Researcher: The target is a nuclear transport factor 2 family protein from Streptomyces, or possibly one domain of it.

Its sequence is: MTQTTTAVIDRYITLFDRLAHDPAAPEEILALFAPDATVQLFEGQEALVGISALEELYGGFAQGMVDSKHVWTTTKLDDGRIELRWLHASRRVDDRLVALSGVEYVALDADGLITSLDNRMVTSDSRL

The starting minibinder, 66 residues long, is: EEELDEEEEEEELFRLVQQFISVINSGSSASALSVLKERLKEFEEKYGPKFGPFAEFLIEFLDRRI

The two are predicted to dock like this:
Amino acid sequence: MTQTTTAVIDRYITLFDRLAHDPAAPEEILALFAPDATVQLFEGQEALVGISALEELYGGFAQGMVDSKHVWTTTKLDDGRIELRWLHASRRVDDRLVALSGVEYVALDADGLITSLDNRMVTSDSRL
Amino acid sequence: EEELDEEEEEEELFRLVQQFISVINSGSSASALSVLKERLKEFEEKYGPKFGPFAEFLIEFLDRRI
């Protein structure tokens, strides 16, 4: 079914929250990306490029979490990108709660595949 | 309608979650965590189906600590 560009983001986050429990989720999340896609985890850091780097990234998330949950909203920007505001809480394998919030800018190609995810304002403390 | 309140609810949710995370990460006492749990139950009731699964996630974590 052809949907708005926000449907890809919803699927991405839903798959992210399944990484810890579903061995098919890492492959399915990678299928959302264009071959040369980039992910910048933090503003100012070198972006990860390409499926091999992203496989390592999402595989690491899958191995480090025992559970994961997001709350998120999306806004379509004038330049065609999607602004994704997110909150993420995860229970890690060492039984710690790790919770973060941030804003992600998502670009899609004409086929609806993710070409870039750029994180901004990632924080674990409301005072920052 | 629903959309008119959505932005205000999201801002309140984001602020509350950041405060909850700060309290959890600071190694708060069991009594402080119990107060947080009661606040999360009120939060879940207020925000219902949109945010309930997130509140349940946090409540489950707090139950391990209290």
């Amino acid at each position: 079914m052809t949907q708005t560009t926000t449907a890809v983001i919803d699927r991405y986050i839903t798959l992210f929250d399944r990484l810890a429990h579903d061995p098919a989720a890492p492959e399915e999340i990678l299928a959302l990306f264009a071959p040369d896609a980039t992910v910048q985890l933090f503003e100012g850091q070198e972006a990860l490029v390409g499926i091999s780097a992203l496989e390592e990234l999402y595989g690491g998330f899958a191995q480090g979490m025992v559970d994961s949950k997001h709350v998120w909203t999306t806004t379509k920007l004038d330049d065609g990108r999607i602004e994704l505001r997110w909150l993420h809480a995860s229970r890690r394998v060492d039984d710690r709660l790790v919770a973060l919030s941030g804003v992600e800018y998502v670009a899609l190609d004409a086929d609806g595949l993710i070409t870039s995810l750029d994180n901004r304002m990632v924080t674990s403390d409301s005072r920052l | 309608e629903e959309e008119l309140d959505e932005e205000e609810e999201e801002e309140e949710l984001f602020r509350l979650v950041q405060q909850f995370i700060s309290v959890i990460n600071s190694g708060s006492s069991a009594s402080a965590l119990s107060v947080l749990k009661e606040r999360l139950k009120e939060f879940e009731e207020k925000y219902g189906p949109k945010f309930g699964p997130f509140a349940e996630f946090l409540i489950e974590f707090l139950d391990r600590r209290i």

Where is the site?

Modeller: Mostly on the target's strands, within D67 to T73 and R85 to S101, plus loop residues T123 to D125. Every structure and outcome here is a computed prediction, with no binding measurement behind it. Each step is compared with the reference, the best design so far. Initially that is the starting design, which the model cannot place reliably on the target.

Researcher: What does L13M+F54W do?

Modeller: It is predicted to bind worse. The binder gets a flexible methionine in helix 1 and a larger ring in helix 2, but its placement stays uncertain, so no contacts explain the decline.

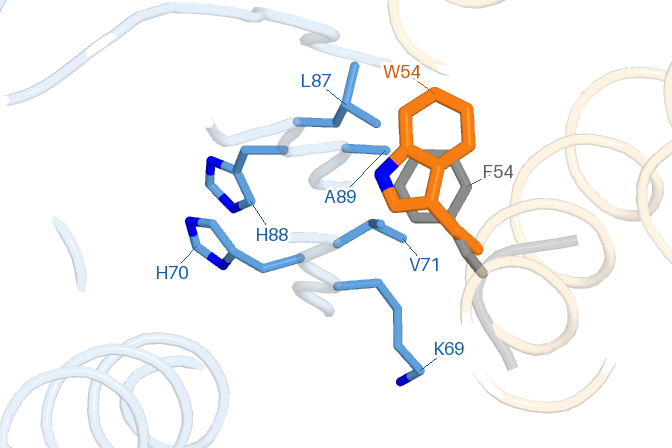
F54W, with the old side chain gray, the new one orange and target residues including K69, V71 and L87 blue. These views use one predicted model apiece and draw its polar contacts as dashes; the discussion ignores those that don't recur across predictions.

Researcher: And F54G+F57V?

Modeller: Binding is less likely, by the model. Helix 2 loses two aromatic rings, and there is still no dependable pose to interpret.

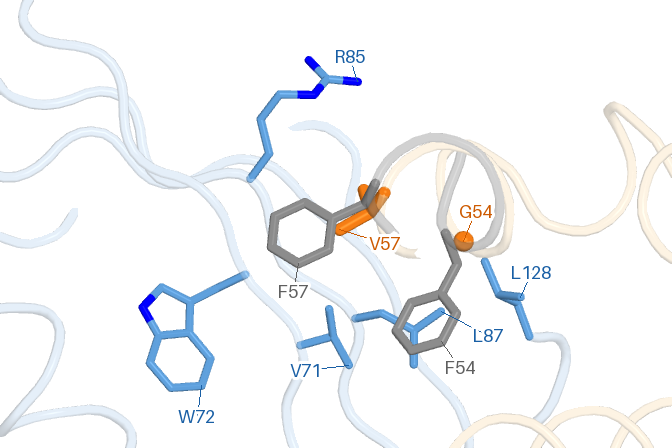
F54G+F57V with target V71, W72 and L87, the old binder overlaid on the new pose.

Researcher: What about F14V+R64W?

Modeller: That pair is predicted to bind more weakly. A helix 1 ring shrinks to valine and a positive charge in helix 2 becomes aromatic, without the binder settling anywhere.

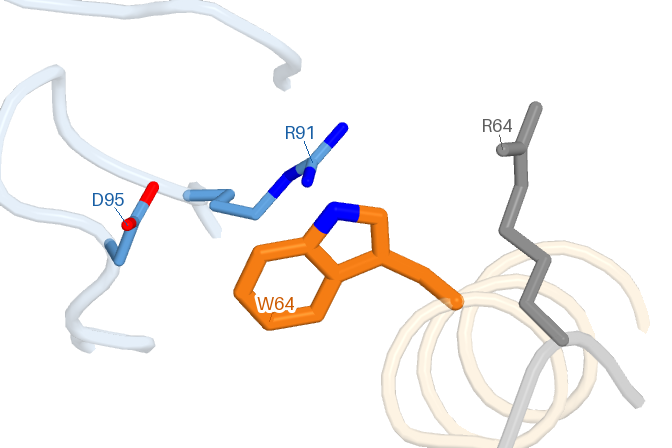
R64W with target R91 and D95, the old binder overlaid on the new pose.

Researcher: How does E11V+S22W fare, both in helix 1?

Modeller: Predicted binding is about the same, so the reference stays. Binder V11 makes no lasting contact and W22 only grazes target L128, so the added hydrophobic surface seems little used.

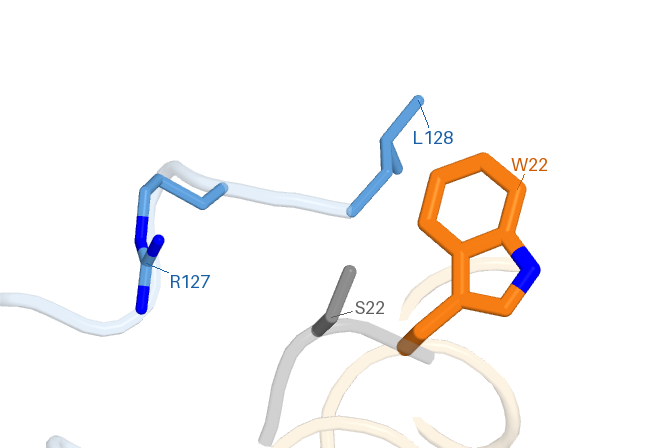
S22W with target R127 and L128.

Researcher: And F57D+R64E?

Modeller: It is predicted to bind worse. Both substitutions put acids on helix 2, but with no reliable placement I cannot point to a particular repulsion.

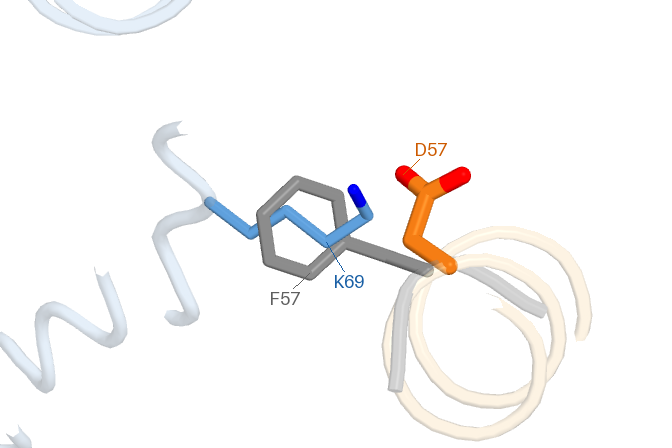
F57D with target K69, the old binder overlaid on the new pose.

Researcher: What comes of F51E+F57V?

Modeller: Weaker binding is predicted. Two helix 2 phenylalanines give way to an acid and a small branched side chain, and the contacts remain unresolved.

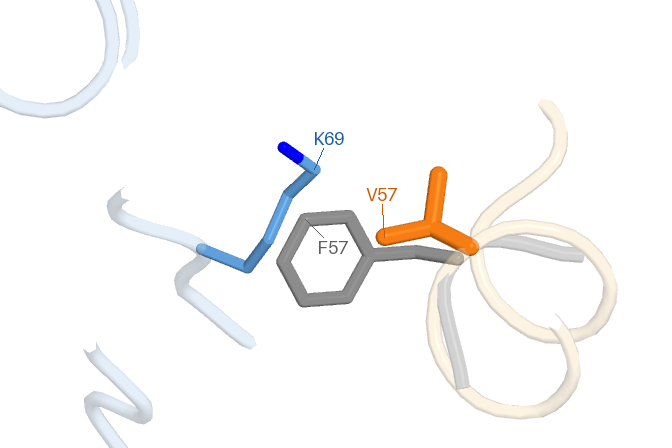
F57V with target K69, the old binder overlaid on the new pose.

Researcher: And F57K+F61D?

Modeller: By the model, it is less likely to bind. Charges replace two rings on helix 2. Lost hydrophobic surface could matter, though no trustworthy pose supports that.

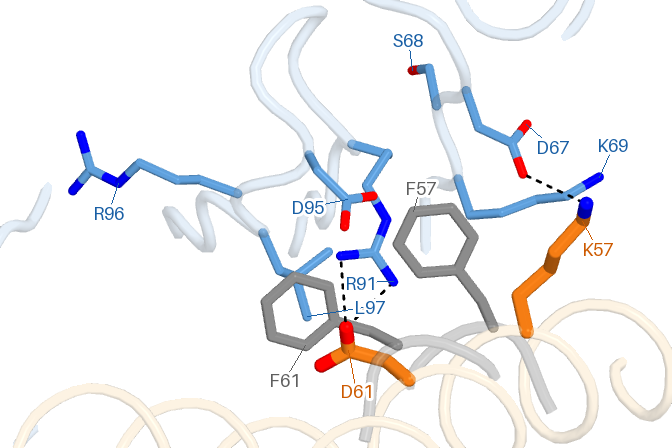
F57K+F61D with target D67, K69, R91 and L97.

Researcher: What about Q18A+L58Q?

Modeller: This step is predicted to bind worse. Helix 1 loses an amide and helix 2 gains one in place of leucine. Uncertain docking leaves the cause open.

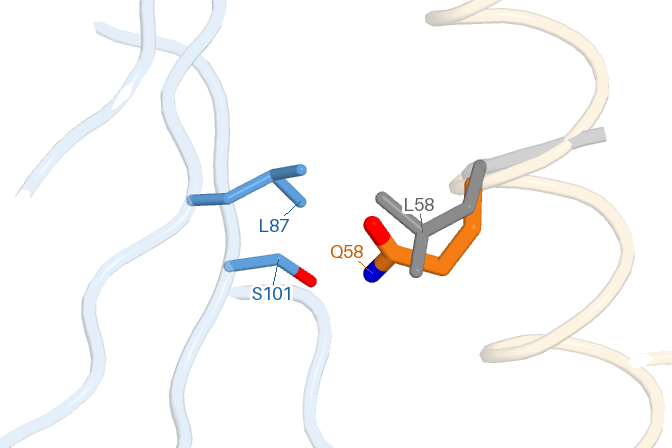
L58Q with target L87 and S101, the old binder overlaid on the new pose.

Researcher: How does V17N+F54V do?

Modeller: It is predicted to bind more weakly, so the starting design remains the reference. Both helices lose nonpolar surface, again without a clear interface to inspect.

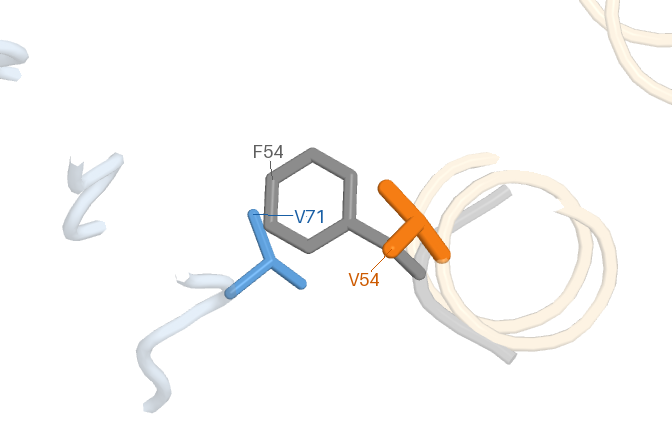
F54V with target V71, the old binder overlaid on the new pose.

Researcher: And L13V+F54I?

Modeller: It is predicted to bind far better and becomes the reference. The binder now has a defined pose, with I54 in helix 2 resting against target K69 and V71, and V13 in helix 1 just brushing V71. Isoleucine may fit against that valine and the lysine's hydrocarbon stem where rings are too bulky and valine or glycine too small. Every substitution at 54 comes with a partner, however, so the credit cannot be divided.

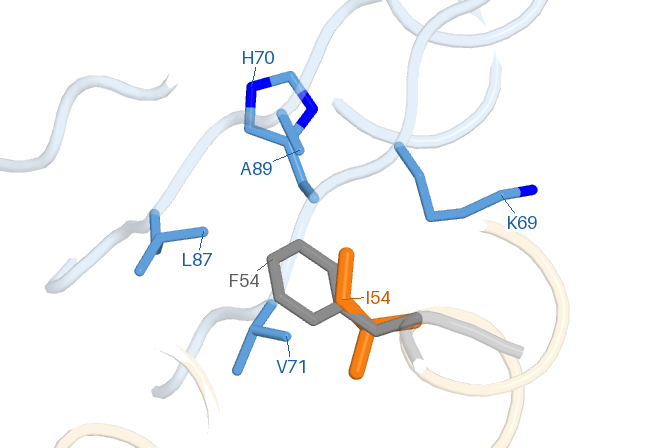
F54I with target K69, V71, L87 and A89.

Researcher: On that reference, what does F14Y+Q19L do in helix 1?

Modeller: It is far less likely to bind, by the model. Beforehand, binder F14 lies against target V71, W72, R85, W86 and L87, while binder Q19 has no regular partner. Afterwards the pose is no longer reliable. Tyrosine's hydroxyl may be hard to accommodate there, though Q19L could contribute.

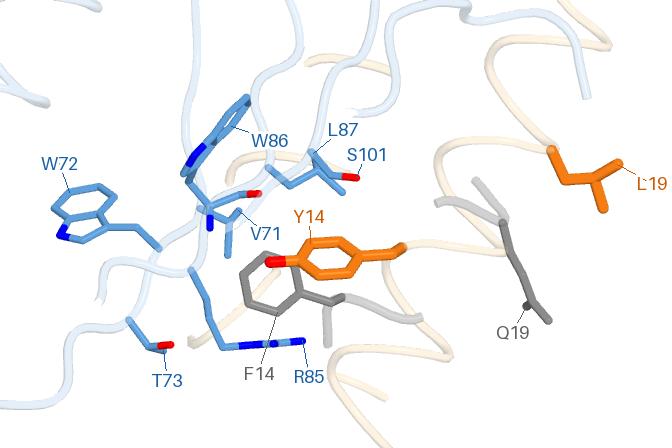
F14Y+Q19L with target V71, W72, R85 and L87.

Researcher: What about F14L+F61E?

Modeller: This design is predicted to bind more tightly, and both substitutions carry forward into a new reference. The pose shifts: binder L14 keeps target L87 but trades the ring's other neighbours for A99, L100, S101 and T123. In helix 2, E61 lies against target R91 and L97 as phenylalanine does, and adds a salt bridge to R91, despite sitting near the negative D67.

Elsewhere, the salt bridge to target R85 passes from binder E11 to E10, which leaves target T73. Binder Q18 gains a hydrogen bond to the target's A99 backbone, binder I21 reaches target V98, and binder V17 loses target L87. The gain may belong to this whole rearrangement.

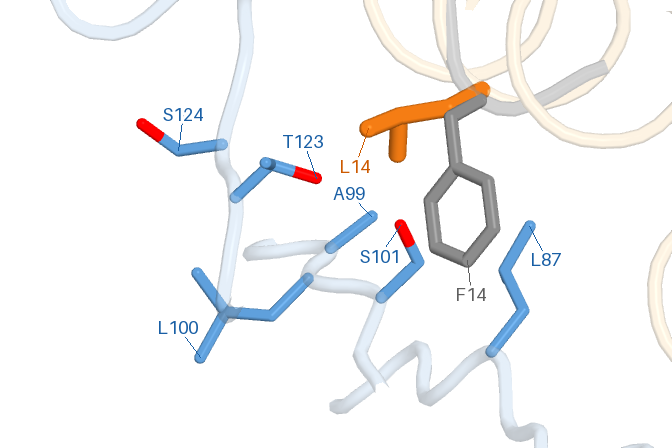
F14L with target L87, A99, S101 and T123, the old binder overlaid on the new pose.

Researcher: And E11A+F57L?

Modeller: It is predicted to bind far worse. Position 11 in helix 1 has no persistent contact either way. In helix 2, L57 meets the same target residues as F57: D67, S68, K69, A89 and S90. Binder I54 gains target A89, but binder L14 loses target A99 and L100, and binder I21 loses target V98. Leucine perhaps covers the strands less well than a flat ring.

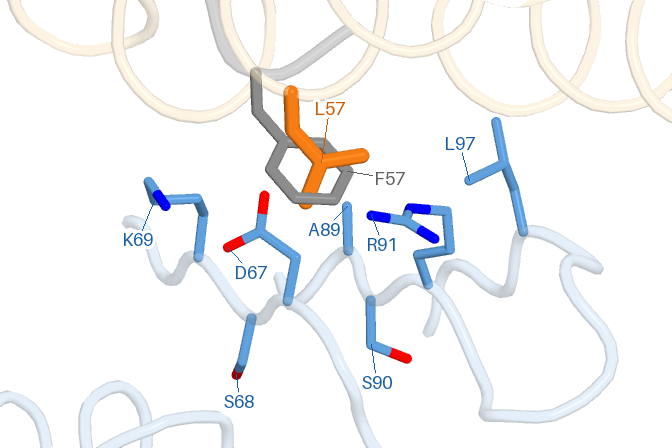
F57L with target D67, S68, K69, A89 and S90.

Researcher: How does F57L+I66L fare?

Modeller: Much weaker binding is predicted. Binder position 66, in a loop, has no stable contact before or after, and L57 again keeps the ring's neighbours. Binder E7, K50 and I54 pick up target R85, V71 and A89 respectively, while binder N25 and P53 lose target L97 and V71. Binder E61 also moves away from target D67. Two large declines with different partner substitutions suggest F57L is responsible, although it never appears alone.

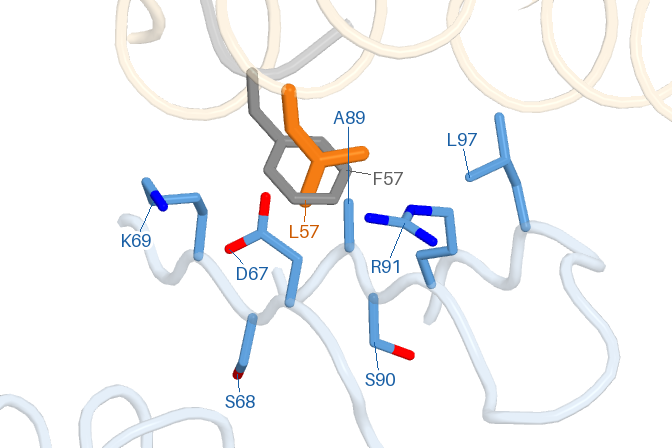
F57L with target residues including K69, A89, R91 and L97.

Researcher: What does E6Q+F57Y do?

Modeller: It is about as likely to bind, by the model, and is not carried forward. Y57 keeps the ring's contacts except target S68, and hydrogen bonds to the target's R91 backbone. Q6 in helix 1 newly touches target R85, while binder P53 loses target K69. This fits a preference for a ring at 57, with no evident net gain from the hydroxyl.

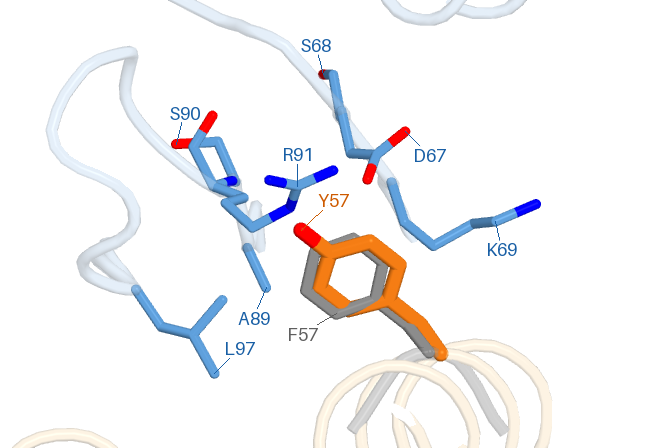
F57Y with target D67, K69, A89, S90 and R91.

Researcher: And F51I+E61Y, both in helix 2?

Modeller: That design is predicted to bind far more weakly. I51 loses the contact F51 makes with target V71. Y61 stays against target R91 and L97 and hydrogen bonds to the D95 backbone, but cannot form the salt bridge. Binder L14, I21 and N25 also lose target A99, V98 and L97 respectively. Either substitution could account for the decline.

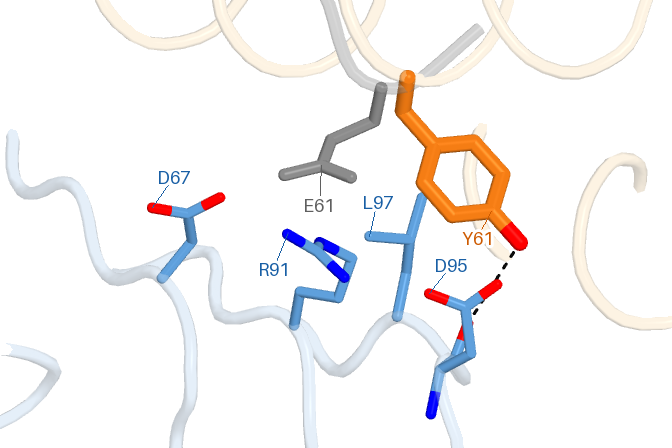
E61Y with target D67, R91, D95 and L97.

Researcher: Which design is best overall?

Modeller: The one carrying L13V+F14L+F54I+F61E. It is predicted to bind far better than the start, with a confidently modelled interface.

Its sequence is: EEELDEEEEEEEVLRLVQQFISVINSGSSASALSVLKERLKEFEEKYGPKFGPIAEFLIEELDRRI

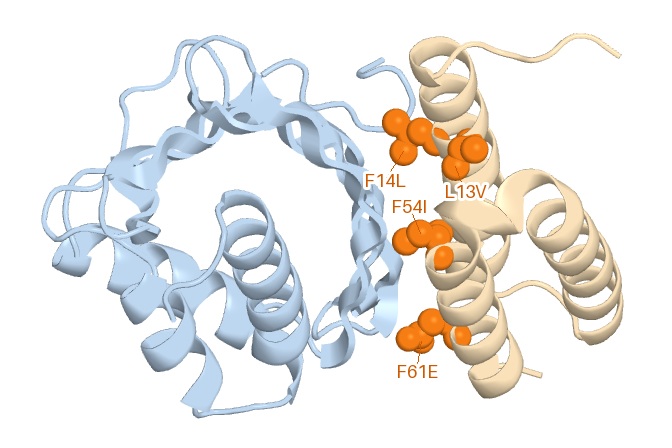
The final complex, with the target pale blue, the binder pale orange and side chains that differ from the start as orange spheres.

Researcher: So what does this target want from a binder?

Modeller: The predictions favor two helices laying nonpolar side chains across the strands. On helix 1, that means leucine at 14 against target L87 and A99, and isoleucines at 21 and 24 against target L97. On helix 2, it means phenylalanine at 51, proline at 53 and isoleucine at 54 around target V71, and phenylalanine or tyrosine at 57 over target K69, A89 and S90.

Polar contacts surround that patch in the model. Binder E10 and E61 pair with target R85 and R91, and binder R64 and R65 with target D67 and D95. Binder Q18 and N25 hydrogen bond to the target backbone at A99 and L97.

The predictions disfavor tyrosine at 14, leucine at 57, and giving up the ring at 51 together with the acid at 61. Since the substitutions come in pairs and several of these positions are never varied, each individual preference remains an inference.